Substitutions in a minibinder against an actinomycete protein

The target is the mycothiol-dependent maleylpyruvate isomerase metal-binding domain-containing protein from Actinomycetes.

Target sequence: MDLIQAHGLAMTEFDRRVRAIAPEQWVLGTPCREWSVRDLVGHLVYEQLWAPELLAGCTVKQVGDRFDHDNLGDDPLVSWVVAAAAAREAWLEPDALSKSVSVSWGSIDAEEYCWQMTTDLAVHAWDLARSIGADERLDPDLASTVLAYVERNIGEWGETSMFDSPVPVAPDADAQTRLIGLLGRKP

Starting minibinder sequence: MSVKYFIKILMFKFVLFDLLIRRYATKKELKEIKKELKKLLEKYKDDPEKKEKIENAIKDVEELIEKRK

This is the structural model for those sequences.
């Protein structure tokens, strides 16, 4: 699956669960320990707001603290939909993946940034589904694609006293179960 | 999210790590992040590209610590 297609599927998987949040569920906890459902969605909105800026060539320092507030406001669903649409539009621009983005410690390929966003959207779609009691199944081709990306990169980070070990899974577990376990969650 | 969980999730997500610590990390967590970055710097001291990125990350975290209330 190509990366722009994977990003679209990951966004769809998260979007479906955001739209499924009942009004009383925004206060529920999530697998991301100290984050409520509202905190998790707010985190993803924050990430979407950054994508158009970085892809347009702004540096992290130039944007500064522009998004350092409550980005959800009074209508969290609308805030998500608007931010997600703007981010997806930026990724769909011709040559988006050929760019570099400027972060505080250097330049990173936009293709790598897109992989990071795709992974975060897919994994947090599972977190959100778990939190609200929705269907936890991700698209299996998306799960396989993201797992392969994570496996290529996880050796670089290694284990330290600050990292928890991956959660063990069955030897014949599917890609989603392996991915969720690898990232320290119980599938 | 604890600093350990926060770091583990974001260490393979270099762009998202920058964004997350800027918005969400407390002063205490930033000091812990700096400590872990110094351990990574020693681990990768013989890799010029990673060494430079880690050094720049330490400088960024030091600036955030100074600004954080």
């Amino acid at each position: 699956m190509d990366l722009i297609q994977a990003h679209g599927l990951a966004m769809t998987e998260f979007d479906r669960r955001v739209r499924a949040i009942a009004p009383e569920q925004w206060v529920l906890g999530t697998p991301c320990r100290e984050w409520s459902v509202r905190d998790l969605v707010g985190h993803l909105v924050y990430e979407q707001l950054w994508a158009p800026e970085l892809l347009a060539g702004c540096t992290v320092k130039q944007v500064g603290d522009r998004f350092d507030h409550d980005n959800l406001g009074d209508d969290p669903l609308v805030s998500w939909v608007v931010a997600a649409a703007a981010a997806r539009e930026a990724w769909l621009e011709p040559d988006a993946l050929s760019k570099s983005v400027s972060v505080s410690w250097g330049s990173i390929d936009a293709e790598e940034y897109c992989w990071q966003m795709t992974t975060d959207l897919a994994v947090h779609a599972w977190d959100l589904a778990r939190s609200i009691g929705a269907d936890e199944r991700l698209d299996p081709d998306l799960a396989s694609t993201v797992l392969a990306y994570v496996e290529r990169n996880i050796g670089e980070w290694g284990e330290t006293s600050m990292f928890d070990s991956p959660v063990p899974v069955a030897p014949d577990a599917d890609a989603q179960t392996r991915l969720i376990g690898l990232l320290g969650r119980k599938p | 999210m604890s600093v350990k969980y926060f770091i583990k999730i974001l260490m393979f997500k270099f762009v998202l790590f920058d964004l997350l610590i800027r918005r969400y990390a407390t002063k205490k967590e930033l000091k812990e992040i700096k400590k872990e970055l110094k351990k990574l710097l020693e681990k990768y001291k013989d890799d010029p590209e990673k060494k430079e990125k880690i050094e720049n990350a330490i400088k960024d975290v030091e600036e955030l610590i100074e600004k954080r209330k």

All structures and binding effects described here are computed predictions, not measurements.

The first trial is Tyr5→Lys/Glu36→Val. Tyr5, in the binder's opening loop, grazes target Arg185, while Glu36, in helix 2, rests against target Met162. With this pair, the binder is predicted to bind much as before. Lys5 only brushes target Glu34 and Val36 has no lasting contact, suggesting that neither original side chain contributes much. The starting design remains the incumbent, the best so far and the basis for the next trial.

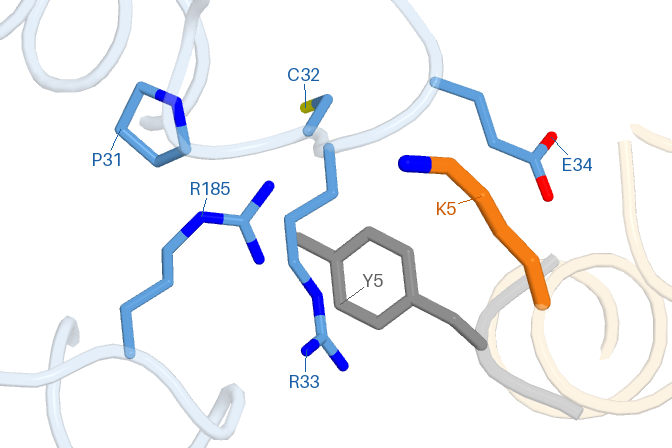
Tyr5→Lys near target Arg33, Glu34 and Arg185, with the old side chain gray, the new one orange and target residues blue. Throughout, dashed lines are the polar contacts of just the one model drawn; the text follows the consensus of the predictions, so the two can differ.

Trial 2 is Leu19→Lys/Ala57→Met. In helix 1, Leu19 lies against target Tyr46 and Trp50, its backbone hydrogen-bonding to the tyrosine; in helix 3, Ala57 meets target Trp105. The pair compromises predicted affinity and is dropped. Both positions keep their aromatic partners, and Lys19 adds a salt bridge to target Glu47, but the backbone bond disappears, as does packing on target Trp35, Met117 and Met162. A salt bridge may not repay the cost of partly burying a charge, though Met57 could share the blame.

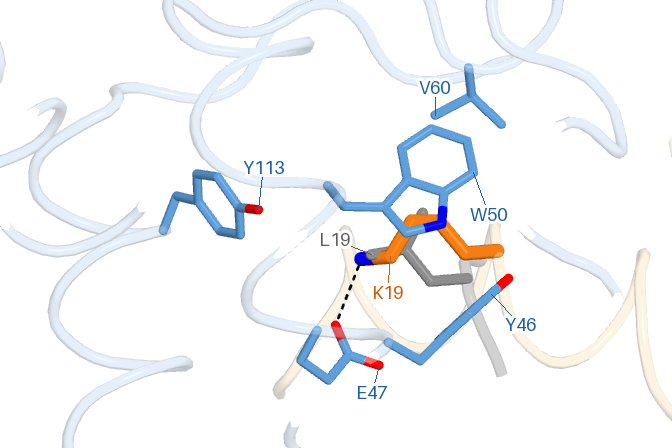
Leu19→Lys beside target Tyr46, Glu47 and Trp50.

Trial 3 makes Val15→Leu/Leu20→Phe in helix 1. Val15 sits among target Val103, Ile108 and Tyr113, and Leu20 touches target Trp35. I'd call the pair neutral for predicted binding, so the incumbent stays. The binder shifts, keeping these contacts while Leu15 also reaches target Leu54. Larger hydrophobic groups seem to fit here without adding much.

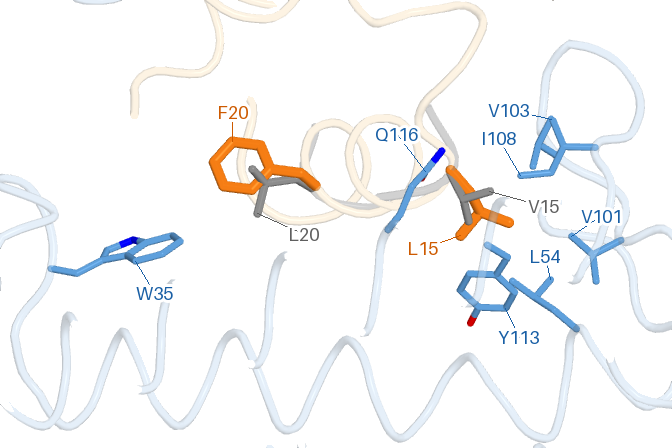
Val15→Leu/Leu20→Phe with target Trp35, Leu54, Val103, Ile108 and Tyr113.

Trial 4 is Val3→Arg/Tyr24→Gln. Loop residue Val3 has no regular partner, whereas Tyr24, in helix 1, leans on target His43. With these substitutions, the binder is expected to bind less avidly, and neither is kept. Arg3 finds no partner either, Gln24 merely skims target Trp35, and binder Leu20 and Arg23 lose some packing. Removing the aromatic ring plausibly loosens this part of the helix, but its effect is not isolated.

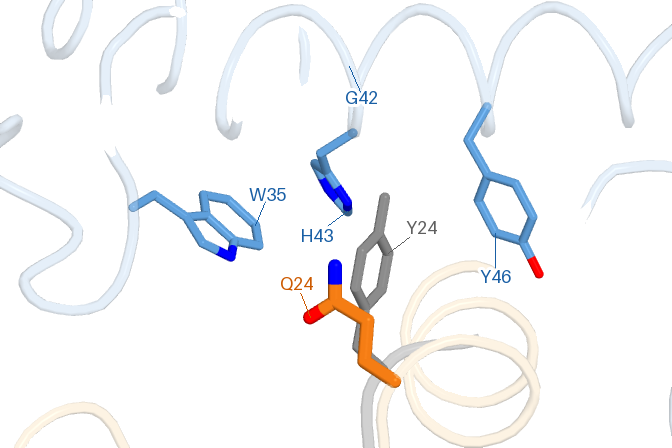
Tyr24→Gln near target Trp35, His43 and Tyr46.

Trial 5 is Leu19→Phe/Arg23→Glu. Leu19 contacts target Tyr46 and Trp50; Arg23, a helical turn along, meets target Tyr46, Asp68 and His69. The pair severely compromises predicted affinity and is discarded. The binder cannot be placed reliably, so there are no new contacts to read. Glutamate may be repelled by target Asp68, phenylalanine may crowd the target's rings, or both.

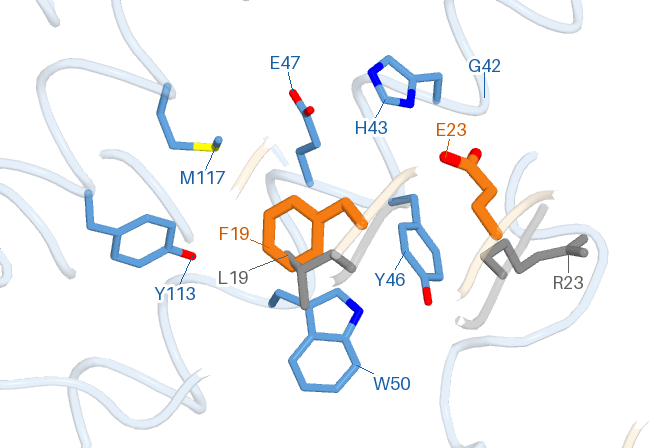
Leu19→Phe/Arg23→Glu with target His43, Tyr46, Glu47 and Trp50.

Trial 6 makes Met1→Val at the binder's tip, which grazes target Arg33. I'd call it neutral for modelled binding, and it is not retained. Val1 only brushes target Glu34 and Trp35, so the position probably matters little.

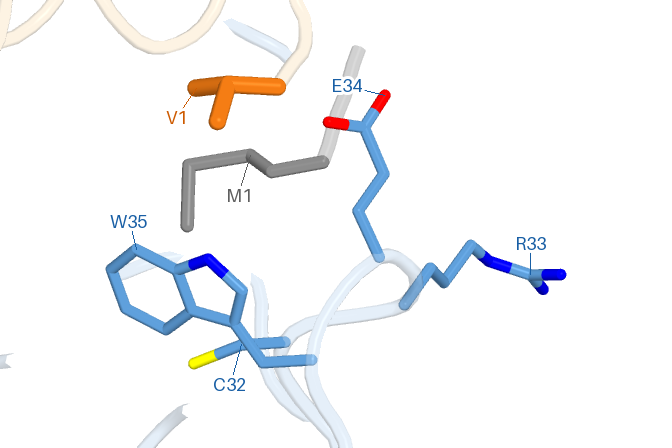
Met1→Val near target Arg33, Glu34 and Trp35.

Trial 7 is Lys4→Asp, at a loop residue lying against target Met162. With aspartate, the binder is predicted to bind less avidly, so lysine stays. Asp4 makes no lasting contact, the binder moves, and its Leu20, Tyr24 and Glu36 lose their packing on target Trp35, His43 and Met162, respectively. The cost of this charge reversal seems to spread well beyond the substituted residue.

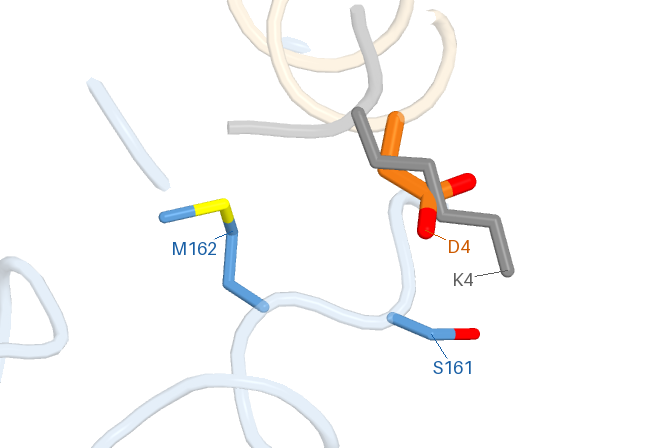
Lys4→Asp near target Ser161 and Met162.

Trial 8 is Phe14→Trp/Glu36→Pro. Phe14, just before helix 1, lightly touches target Trp105 and Gln116, and Glu36 contacts target Met162. The pair leaves predicted affinity about level, and the incumbent stands. Trp14 settles against target Trp105 and Ile108, its backbone bonding to target Gln116, while Pro36 keeps the methionine contact. Proline's strain on a helix might offset a gain, but the contacts alone do not explain the tie.

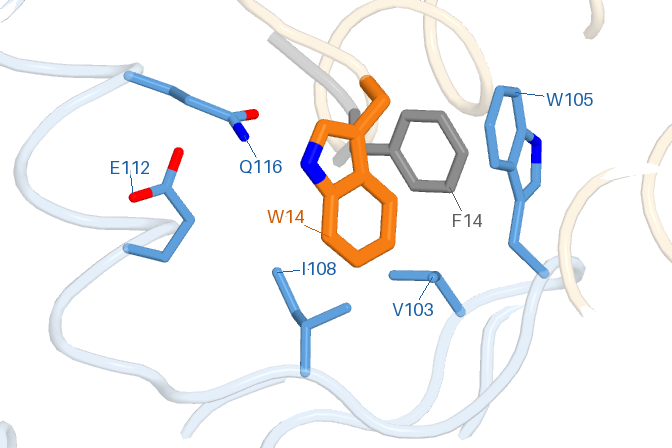
Phe14→Trp beside target Trp105, Ile108 and Gln116.

Trial 9 is Phe14→Ser/Arg23→Lys. Phe14 skims target Trp105 and Gln116, while Arg23 lies along target Tyr46, Asp68 and His69, hydrogen-bonding to the histidine's backbone. I'd call this a winner for predicted binding, and it becomes the incumbent. Ser14 remains marginal, but Lys23 bonds to the backbones of both target Phe67 and His69. The binder also shifts, and its Phe12 backbone bonds to target Trp105. Lysine may suit the target loop's carbonyls while keeping a positive charge near its Asp68, although neither substitution can claim the gain alone.

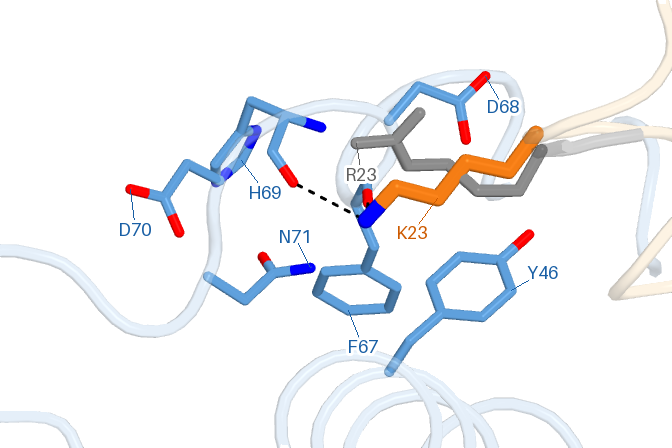
Arg23→Lys with target Tyr46, Phe67, Asp68 and His69.

Trial 10 makes Asp60→Tyr in helix 3, where the aspartate hydrogen-bonds to target Ser104. With tyrosine, the binder is expected to bind about as before, so Asp60 stays. Tyr60 covers target Ser104 and Trp105, but both it and binder Arg22 now lack hydrogen bonds to that serine. New packing may simply balance lost polar contacts.

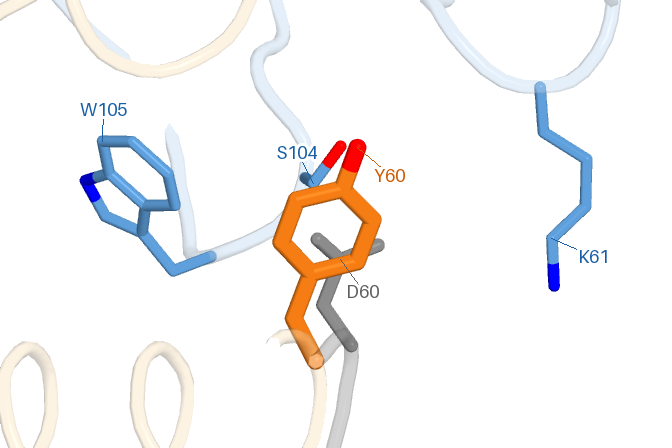
Asp60→Tyr near target Lys61, Ser104 and Trp105.

Trial 11 is Ile7→Leu/Leu19→Ile. Loop residue Ile7 has no consistent partner, and Leu19 sits against target Tyr46 and Trp50. The pair boosts predicted affinity and is carried forward. Leu7 is likewise unengaged, while Ile19 preserves the old contacts and adds target Glu47. Binder Ile9, Asp18 and Leu20 gain packing on target Trp157, Ser104 and Tyr46, respectively. A compact aliphatic group seems to suit position 19 better than lysine or phenylalanine, though each variant comes with a second substitution.

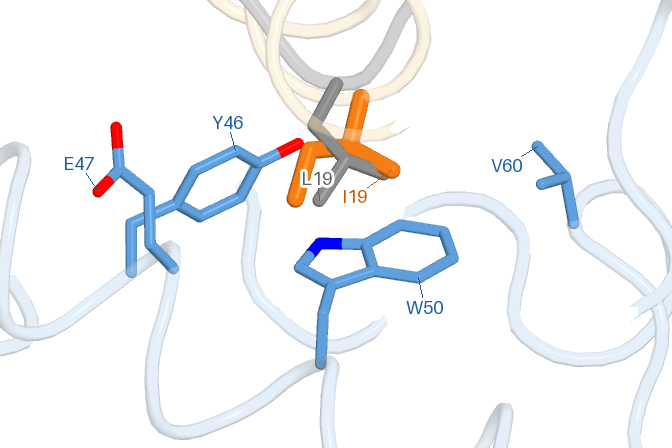
Leu19→Ile beside target Tyr46, Glu47 and Trp50.

Trial 12 is Tyr5→Asp, at a loop residue that now grazes target Asp164. I'd call it neutral for computed binding, and it is set aside. Asp5 has no lasting contact, and the binder shifts, losing some packing on target Met162 and Phe163. As with lysine earlier, position 5 appears tolerant.

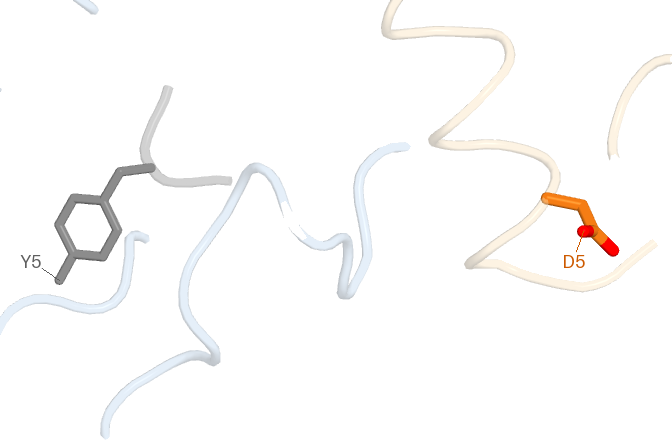
Tyr5→Asp, with the old binder laid onto the new pose and no target residue near enough to draw.

Trial 13 is Lys13→Phe, at a loop residue whose backbone hydrogen-bonds to target Gln116. With phenylalanine, the binder is predicted to bind more avidly, making it the new incumbent. Phe13 nestles against target Trp105 and Trp157, and binder Tyr5 and Phe6 gain contacts with target Glu34 and Trp35, respectively. This substitution stands alone, so it earns the credit. Its ring probably covers the broad, nonpolar tryptophan surfaces better than a flexible, charged lysine can.

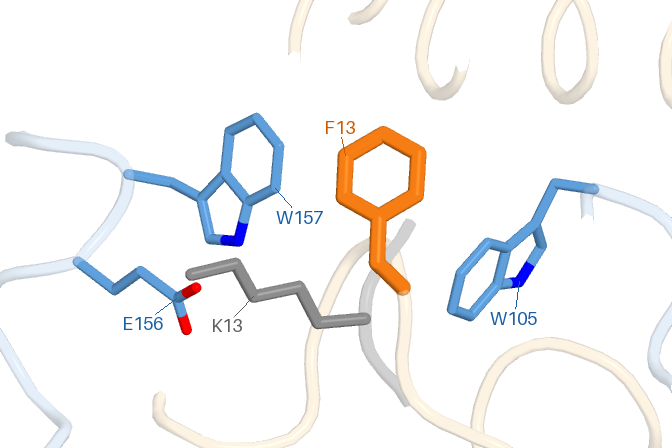
Lys13→Phe with target Trp105, Glu156 and Trp157.

Trial 14 makes Phe6→Tyr in the loop, where the ring touches target Trp35 and His43. The substitution spares predicted affinity without improving it, and is not kept. Tyr6 retains both partners, reaches target His124 and hydrogen-bonds to target Glu47 and Asp120, while binder Leu7 loses the packing it has by now acquired on target Thr119 and Val123. That loss, or the cost of stripping water from polar groups, may cancel the new bonds.

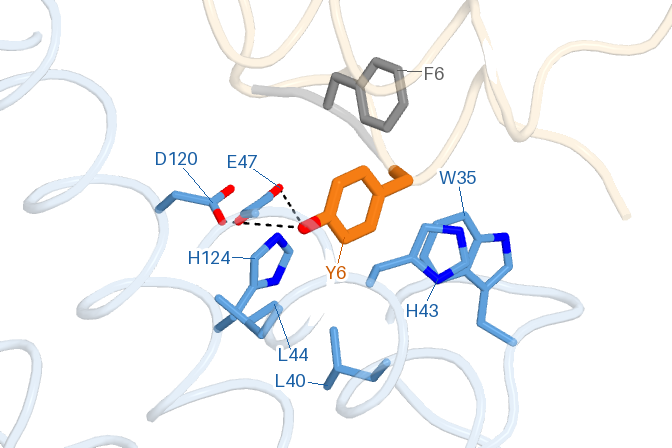
Phe6→Tyr among target Trp35, His43, Glu47, Asp120 and His124.

Trial 15 is Val15→Lys/Asp18→Leu, both in helix 1. Val15 occupies the patch formed by target Val103, Ile108 and Tyr113, and Asp18 hydrogen-bonds to the backbone and side chain of target Ser104. I'd call the pair a heavy loser for predicted binding, and it is rejected. No dependable bound arrangement emerges. Putting charge into a hydrophobic patch and removing a hydrogen-bond acceptor are both plausible causes.

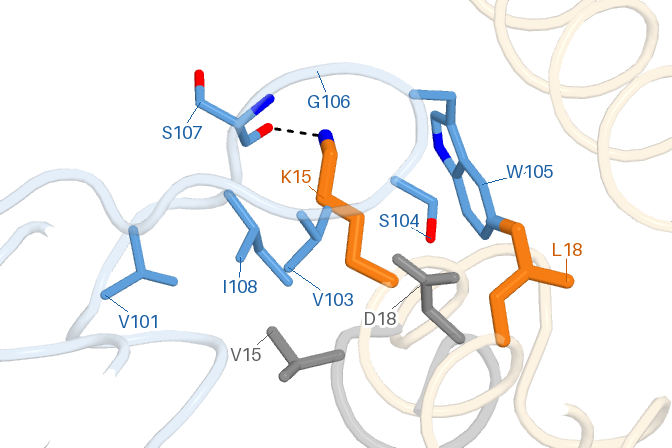
Val15→Lys/Asp18→Leu near target Val103, Ser104, Trp105 and Ile108.

Trial 16 makes Lys53→Met/Asn56→Leu in helix 3. Both original residues contact target Trp105, and Asn56 also bonds to its backbone. With this pair, the binder is expected to bind much as before, and the incumbent stays. Met53 moves to target Trp157, while Leu56 keeps the packing without the hydrogen bond, apparently an even exchange.

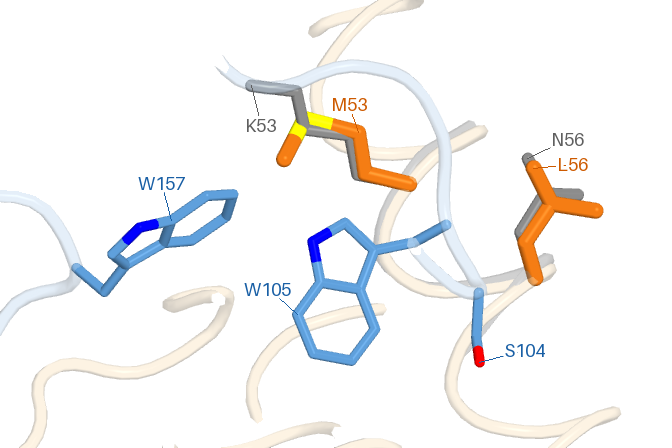
Lys53→Met/Asn56→Leu beside target Ser104, Trp105 and Trp157.

The best design overall comes from trial 13 and carries Ile7→Leu/Lys13→Phe/Phe14→Ser/Leu19→Ile/Arg23→Lys. It is predicted to bind far better than the start, with a confidently modelled interface.

Final sequence: MSVKYFLKILMFFSVLFDILIRKYATKKELKEIKKELKKLLEKYKDDPEKKEKIENAIKDVEELIEKRK

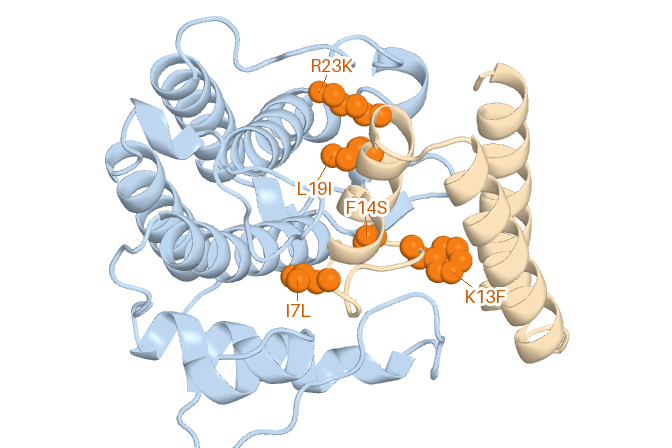
The whole final complex, with the target pale blue, the binder pale orange and side chains that differ from the start as orange spheres.

The predictions favor a binder anchored by helix 1, with aliphatic side chains on the target's nonpolar surfaces. Binder Val15 meets target Val103, Ile108 and Tyr113; Leu16, never varied, lies against target Gln116 and Met117; and Ile19 meets target Tyr46 and Trp50. Alongside these, they favor a hydrogen-bond acceptor such as Asp18 for target Ser104, and a positive donor such as Lys23 for the target loop from Phe67 to His69. The clearest single lesson is an aromatic ring at binder position 13, against target Trp105 and Trp157.

The predictions argue against aspartate at binder position 4. Less certainly, because the substitutions come in pairs, they disfavor lysine at 15 or 19, leucine at 18, phenylalanine at 19, glutamate at 23 and loss of the ring at 24. Binder positions 1, 5, 36, 53, 56 and 60 tolerate the substitutions tried, and extra contacts alone often leave predicted binding unchanged.